Client: The target is a BolA/IbaG family iron-sulfur metabolism protein from Gammaproteobacteria. The site spans a helical face, a strand and nearby loops.

Target sequence: MHPNEVKKLLSAQIQCEHIEVFGEDQRHYEAILVSDEFSGKMKIKRHRMIYQALGDHMIADIHALSIKAYTPEEFQKLKQQD

Starting nanobody, numbered sequentially along the chain: QVQLVESGGGMVQPGGSLRLSCAASGFTFGDYMMSWVRRAPGKGPEWVSYIIDDEGFALYADSVKGRFTISRDNAKNTLYLQMNSLKPEDTALYYCARMDMDRGSADYWGQGTQVTVSS

Predicted complex (target, then binder):
């Protein structure tokens, strides 16, 4: 599956201020999501939202997905630490 | 140290049922996504099911949808796989796997429990 398709699936279910999906080999993907919808959620719950948005594609088409899920506030703090 | 110990395998006739268990220790079980993976004779690993958390969100391979149910009990540090309507093609060594969500891959596996479905 092309990384742009993965991005489209995620964007349809999670309103993100920022989203990037990498996966040039179409086998190992990395996703960075920044969304207010993650506020107040522990990491495992944020990952649940992402797996839920991908549905059966997670098993059938994606296989390996590294996820970085931030709130906008968390993402701003990371940028300021640079 | 992380340990995963599978049990509940055995021999069963087609159409039968088995319930697999995986006892977890050495880590905070509720913080990890868990999965079942199987390896049939002469084949590579096949992902059977994922379970994300204790709220029951789960994913299944098409080959087992409607027949298998993954569940977990975080209070008992135990992962389960209920297998119904078993077929000969379900014959495999079944592994419990802990998922590294940052890397998107399994980082620990058990030794597996054998399931054999034959007449």
């Amino acid at each position: 599956m092309h990384p742009n398709e993965v991005k489209k699936l995620l964007s349809a279910q999670i309103q993100c201020e920022h989203i990037e999906v990498f996966g040039e080999d179409q086998r190992h993907y990395e996703a960075i999501l920044v969304s207010d919808e993650f506020s107040g959620k522990m990491k495992i719950k944020r990952h649940r939202m992402i797996y839920q948005a991908l549905g059966d594609h997670m098993i059938a088409d994606i296989h390996a997905l590294s996820i970085k899920a931030y709130t906008p506030e968390e993402f701003q703090k990371l940028k300021q630490q640079d | 140290q992380v340990q995963l110990v599978e049990s509940g395998g055995g021999m069963v006739q087609p159409g039968g049922s088995l319930r697999l268990s995986c006892a977890a220790s050495g880590f905070t079980f509720g913080d990890y996504m868990m999965s079942w993976v199987r390896r049939a004779p002469g084949k590579g690993p096949e992902w059977v099911s994922y379970i994300i958390d204790d709220e029951g969100f789960a994913l299944y391979a098409d080959s087992v949808k409607g027949r298998f149910t993954i569940s977990r009990d975080n209070a008992k540090n135990t992962l389960y796989l209920q297998m119904n309507s078993l077929k000969p093609e379900d014959t495999a060594l079944y592994y419990c796997a802990r998922m590294d969500m940052d890397r998107g891959s399994a980082d620990y596996w058990g030794q597996g429990t054998q399931v054999t479905v034959s007449s």

Consultant: Every structure and outcome here is computed, with no experimental confirmation.

Client: The starting binder has no reliable pose. Are D54Y, F57V and L59N, in CDR2, expected to increase its affinity?

Consultant: No; a decrease is expected. The pose stays uncertain, so contacts cannot explain why. The start remains the working design.

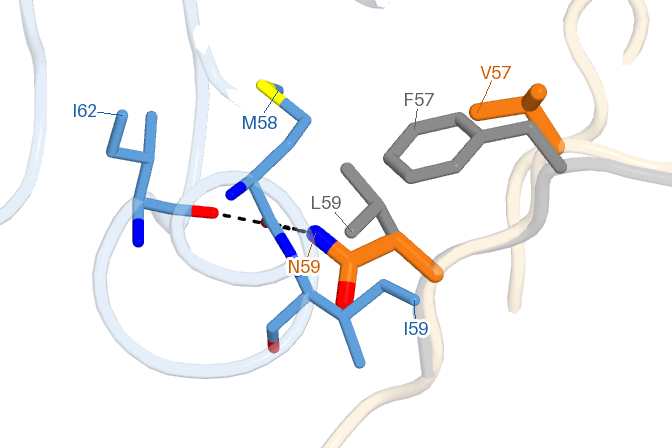
L59N and F57V near target M58, I59 and I62, with the old binder overlaid on the new pose, old side chains gray, new ones orange and target residues blue. Each close-up shows one of several predicted models, with close polar atoms joined by dashes; the text counts only contacts that most of the models share.

Client: Estimate whether Y32H and M33I in CDR1, with M99K in CDR3, improve, impair or maintain binding.

Consultant: They likely improve it, and this becomes the working design. A pose emerges: binder I33 and K99 rest against target Y51, K99 also hydrogen-bonds to it, and H32 grazes target I44. Engaging that tyrosine plausibly anchors the binder, though no mutation is isolated.

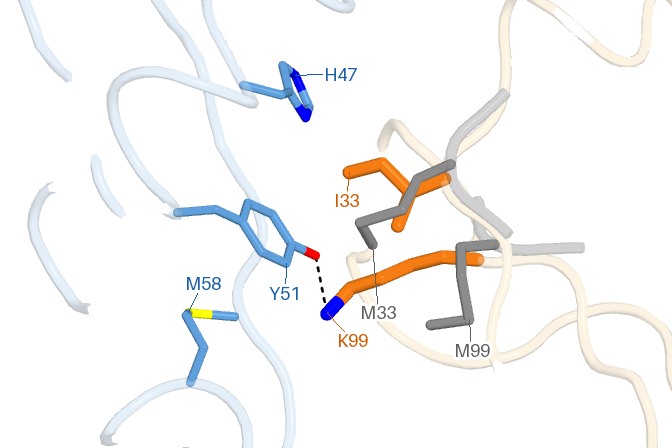
M33I and M99K beside target H47, Y51 and M58.

Client: Binder S105 brushes target A64, while F29 and A106 make no lasting contact. Do F29L, S105L and A106E improve binding, or are they a liability?

Consultant: They greatly improve predicted binding and are carried forward. L105 lies against target A64, while L29 and E106 stay off the interface. Binder I33, W47 and Y50 gain contact with target H47, H63 and M58 respectively, although K99 loses its hydrogen bond to target Y51. The larger nonpolar leucine may help seat the whole face.

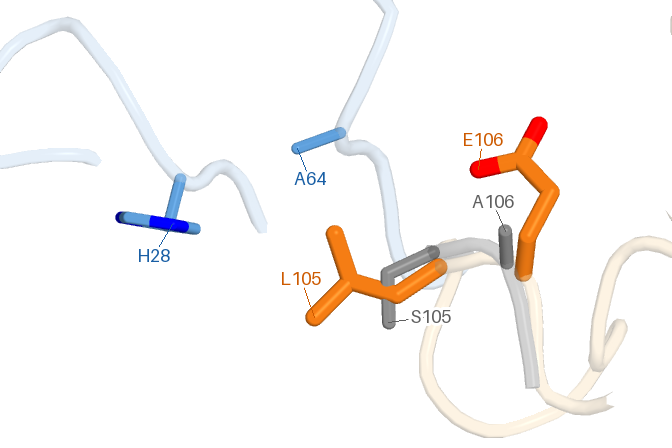
S105L and A106E with target H28 and A64.

Client: Binder I52 contacts target R48 and Y51, D54 forms a salt bridge with target K45, and G104 pairs backbones with target L65. Do I52T, D54M and G104I push affinity up or down?

Consultant: Sharply down, by prediction, and no dependable pose remains. Lost charge pairing, reduced nonpolar surface or crowding at the strand could each contribute.

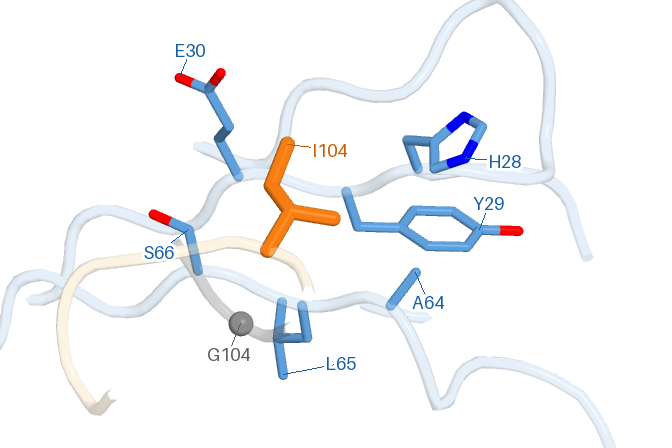
G104I near target H28, A64, L65 and S66.

Client: Binder Y50 touches target Y51, M58 and I59 and hydrogen-bonds to the target's H63 backbone; M101 meets target I44 and H47. Are Y50W, M101Q and G104T expected to increase affinity?

Consultant: No; a large decrease is expected. W50 trades that hydrogen bond for packing, Q101 shifts from target I44 to K43, and T104 adds contact with target A64 and S66. Binder K99 leaves target Y51 and H63 for the L65 backbone, suggesting that added bulk displaces useful contacts.

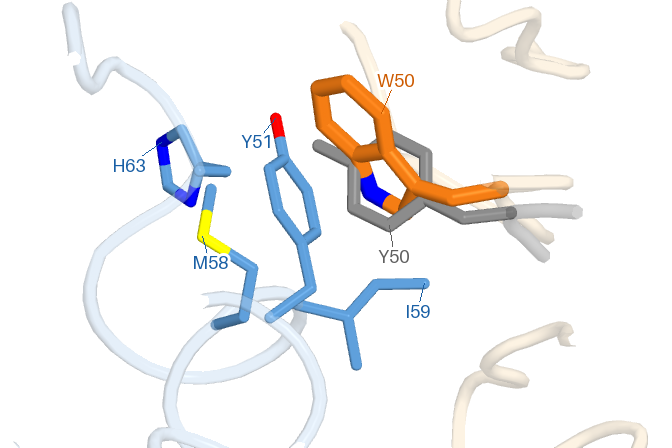
Y50W among target Y51, M58, I59 and H63.

Client: Binder H32 skims target I44, L105 covers target A64, and K99 lies on target Y51 while bonding to the H63 backbone. How do you estimate H32Y, K99M and L105K affect binding?

Consultant: They likely impair it. Y32 still skims target I44, but M99 hardly reaches target Y51, K105 disengages, and binder M101 loses target I44. Methionine lacks lysine's hydrogen-bonding amine, and a charge probably suits the target's alanine poorly.

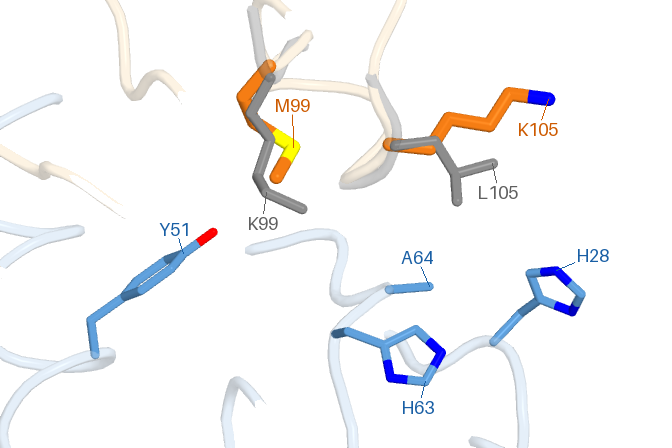
K99M and L105K with target H28, Y51, H63 and A64.

Client: Binder D102 pairs with target K43, and its backbone bonds to target S66. Is combining K99M with D102F an improvement or a liability?

Consultant: A predicted liability. F102 keeps the backbone bond but cannot form the salt bridge, and M99 only brushes target Y51 and H63. Either polar loss could matter.

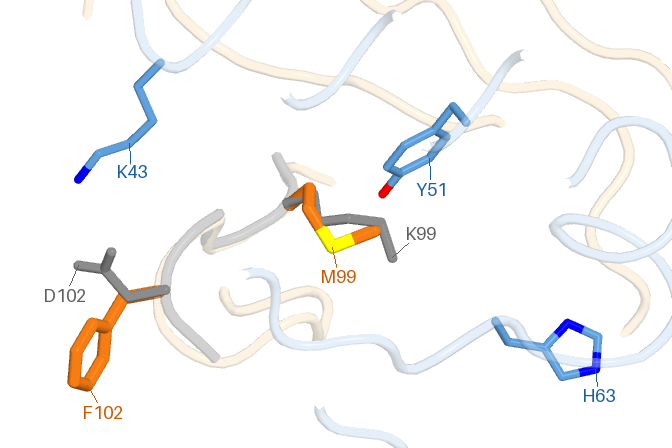
D102F and K99M near target K43, Y51 and H63.

Client: Binder A58 and D107 have no persistent target contact. I'd welcome your opinion on whether A58T and D107E push affinity up or down.

Consultant: Up, in the prediction, so both join the working design. Neither new residue engages the target, although binder D53 gains packing against target K45. The effect may be indirect; the contacts leave its cause unclear.

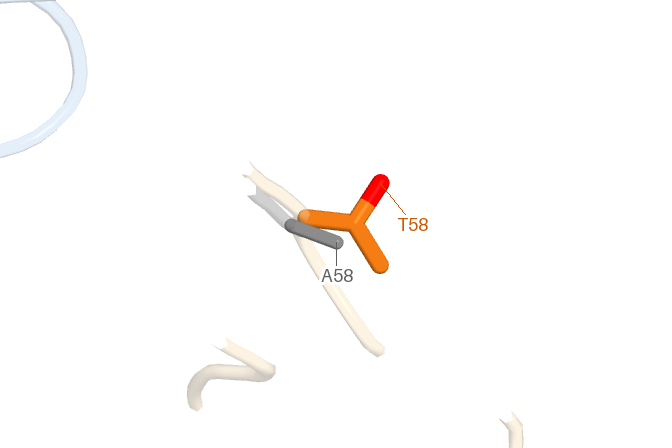
A58T, with no target residue close enough to draw.

Client: Binder I33 nestles against target I44, H47 and Y51, while L29 is off the interface. Are the reversions L29F, I33M and K99M expected to increase affinity?

Consultant: No; a large decrease is expected, and the pose becomes uncertain. This fits I33 and K99 jointly securing target Y51, though a contribution from position 29 remains possible.

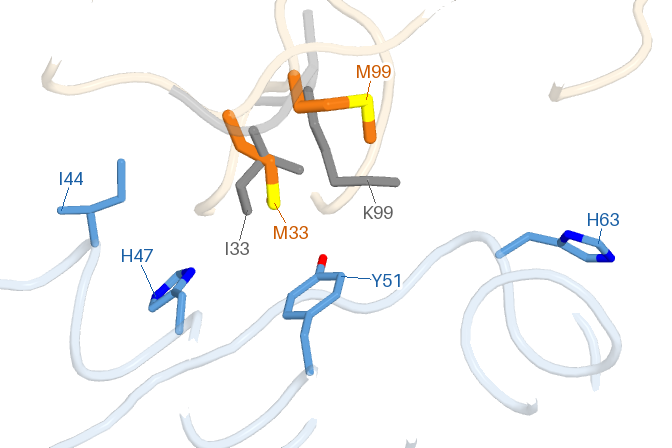
I33M and K99M with target I44, H47, Y51 and H63.

Client: Binder D31 grazes target I44, Y50 contacts target Y51, M58 and I59, and E55 bridges to target K45 and R48. Estimate the effect of D31E, Y50F and E55R.

Consultant: They likely impair binding. E31 changes little and F50 keeps its packing, adding target H63, but R55 puts positive charge beside target K45 and R48. Binder D53, L59 and L105 also lose contacts. Repulsion seems the likeliest cause.

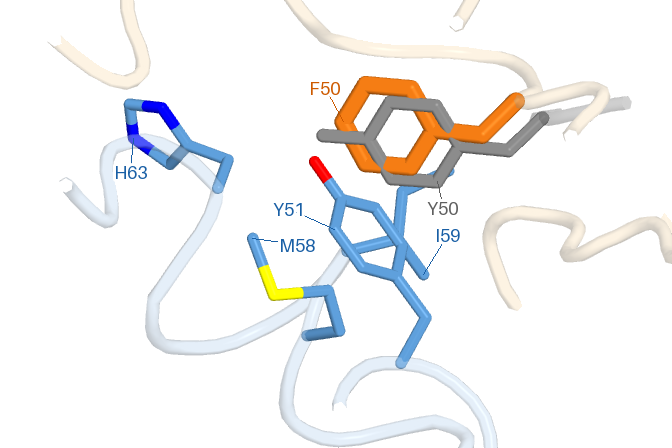
Y50F beside target Y51, M58, I59 and H63.

Client: Binder I52 now touches target I44, R48 and Y51, overlapping I33's patch. Do I33V, I52L and D54Y improve binding, or are they a liability?

Consultant: They are a liability, as modelled. The shorter V33 retains only target Y51, and Y54 forfeits the bridge to target K45. L52 adds target H47, apparently too little to compensate.

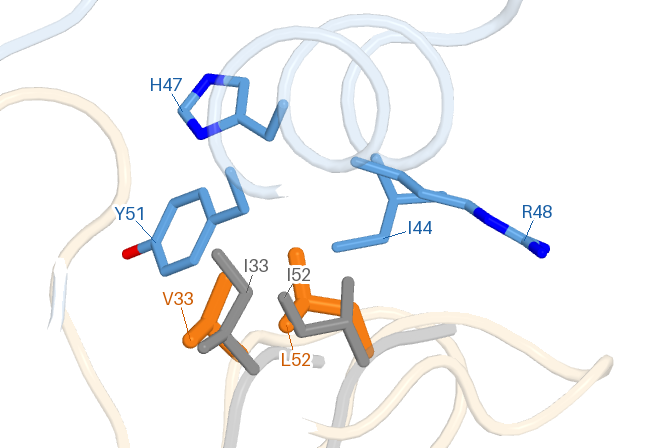
I52L and I33V against target I44, H47, R48 and Y51.

Client: Binder D54 and D102 pair with target lysines, and G104 lies along the strand. Which way do D54Q, D102E and G104F push affinity?

Consultant: Down, by prediction. E102 preserves its bonds, but neutral Q54 loses target K45. F104 keeps its backbone bond and reaches target H28, Y29, A64 and S66, while binder K99 again leaves target Y51 and H63. The extra packing probably cannot repay those losses.

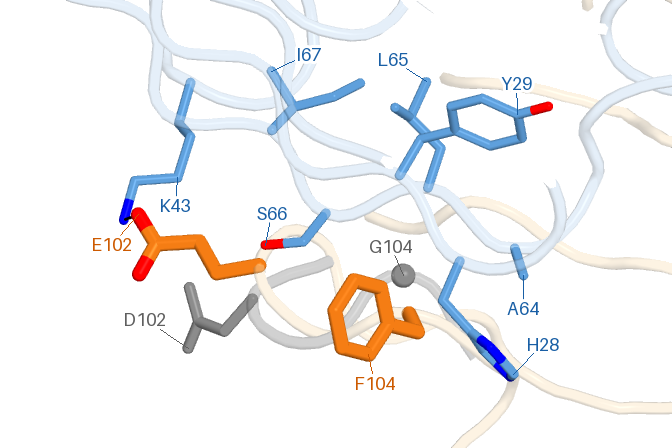
G104F and D102E near target H28, Y29, K43, A64, L65 and S66.

Client: Binder D53 forms salt bridges with target K45 and R48, next to I52's patch. Are I52F and D53Y expected to increase affinity?

Consultant: No; a steep decrease is expected. F52 adds target H47, and Y53 turns to target I44. Binder E55 loses its bridges too, and D54 switches from target K45 to R48. The bulky rings seem to disrupt the whole acidic cluster.

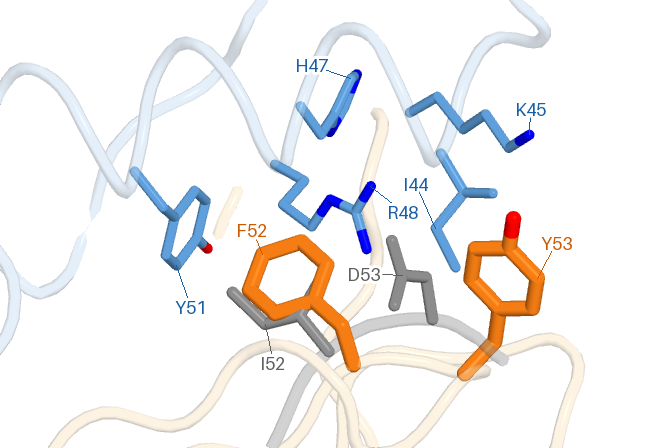
I52F and D53Y with target I44, K45, H47, R48 and Y51.

Client: Estimate how binding responds to H32Y, D53Y and G104M, at positions facing target I44, the K45 and R48 pair, and L65 respectively.

Consultant: It likely suffers greatly. Y32 remains peripheral, and M104 adds packing along the strand. Y53 touches target I44 and K45 without charge pairing, while binder D54 and E55 lose target K45 and I33 loses target I44. Broken salt bridges are again a plausible cause.

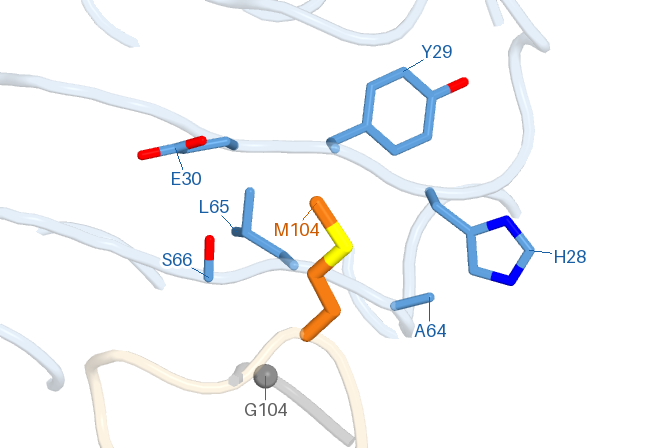
G104M beside target H28, A64, L65 and S66.

Client: Binder F57 covers target R48, Y51 and Q52; L59 meets target Y51, G55 and M58; R103 brushes target S66. Do F57I, L59R and R103Q help, or are they a liability?

Consultant: They are a severe predicted liability, leaving no trustworthy pose. Removing a ring and introducing a charge may spoil the nonpolar cover around target Y51.

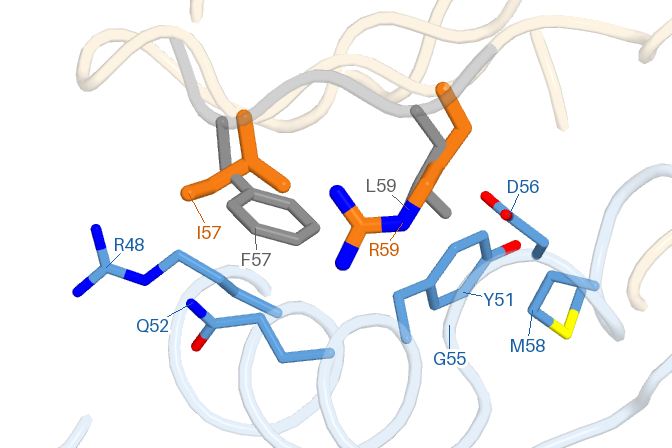
L59R and F57I near target R48, Y51, Q52, G55 and M58.

Client: Binder D31 and R103 touch the target only lightly, whereas E55 pairs with target K45 and R48. In your opinion, do D31T, E55R and R103H push affinity up or down?

Consultant: Down, as computed. T31 and H103 stay marginal, R55 faces those positive residues, and binder D53 loses packing on target K45. Both variants carrying E55R point toward repulsion.

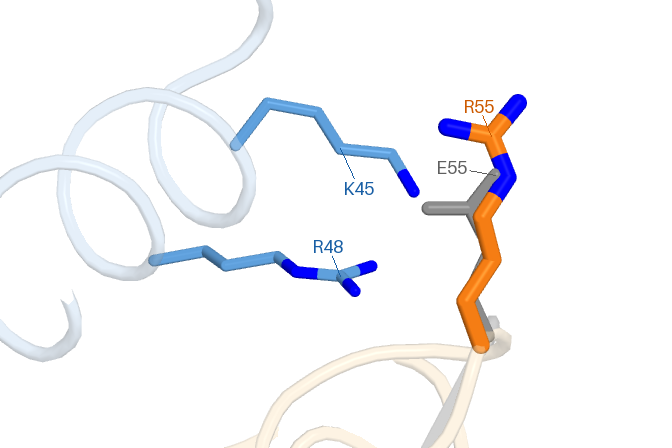
E55R beside target K45 and R48.

Client: Which design comes out best?

Consultant: The working design carrying F29L, Y32H, M33I, A58T, M99K, S105L, A106E and D107E. It is predicted to bind far better than the start, with a confidently modelled interface.

Final sequence: QVQLVESGGGMVQPGGSLRLSCAASGFTLGDHIMSWVRRAPGKGPEWVSYIIDDEGFTLYADSVKGRFTISRDNAKNTLYLQMNSLKPEDTALYYCARKDMDRGLEEYWGQGTQVTVSS

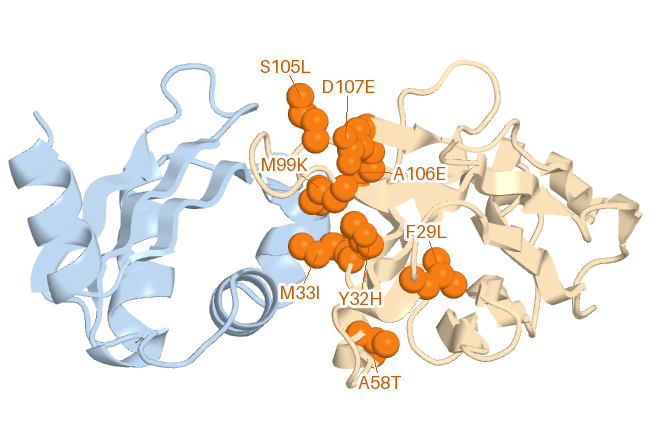
The final complex, with the target pale blue, the binder pale orange and side chains that differ from the start as orange spheres.

Client: What does this target want from a binder?

Consultant: The predictions favor nonpolar and aromatic side chains around target Y51, supplied by binder I33, Y50, I52, F57 and L59. Binder K99 adds packing there and a hydrogen bond to the target's H63 backbone. Binder W47 covers target I59 and H63, and M101 covers target I44 and H47.

They also favor acids at binder positions 53 to 55, facing target K45 and R48, and at 102, facing target K43. Along the strand, they favor binder G104 pairing with target L65, and L105 against target A64.

They disfavor removing or reversing those charges, methionine at binder position 99, and bulk at 104, even when it adds contacts. Because the mutations come in groups, each single-position preference remains an inference.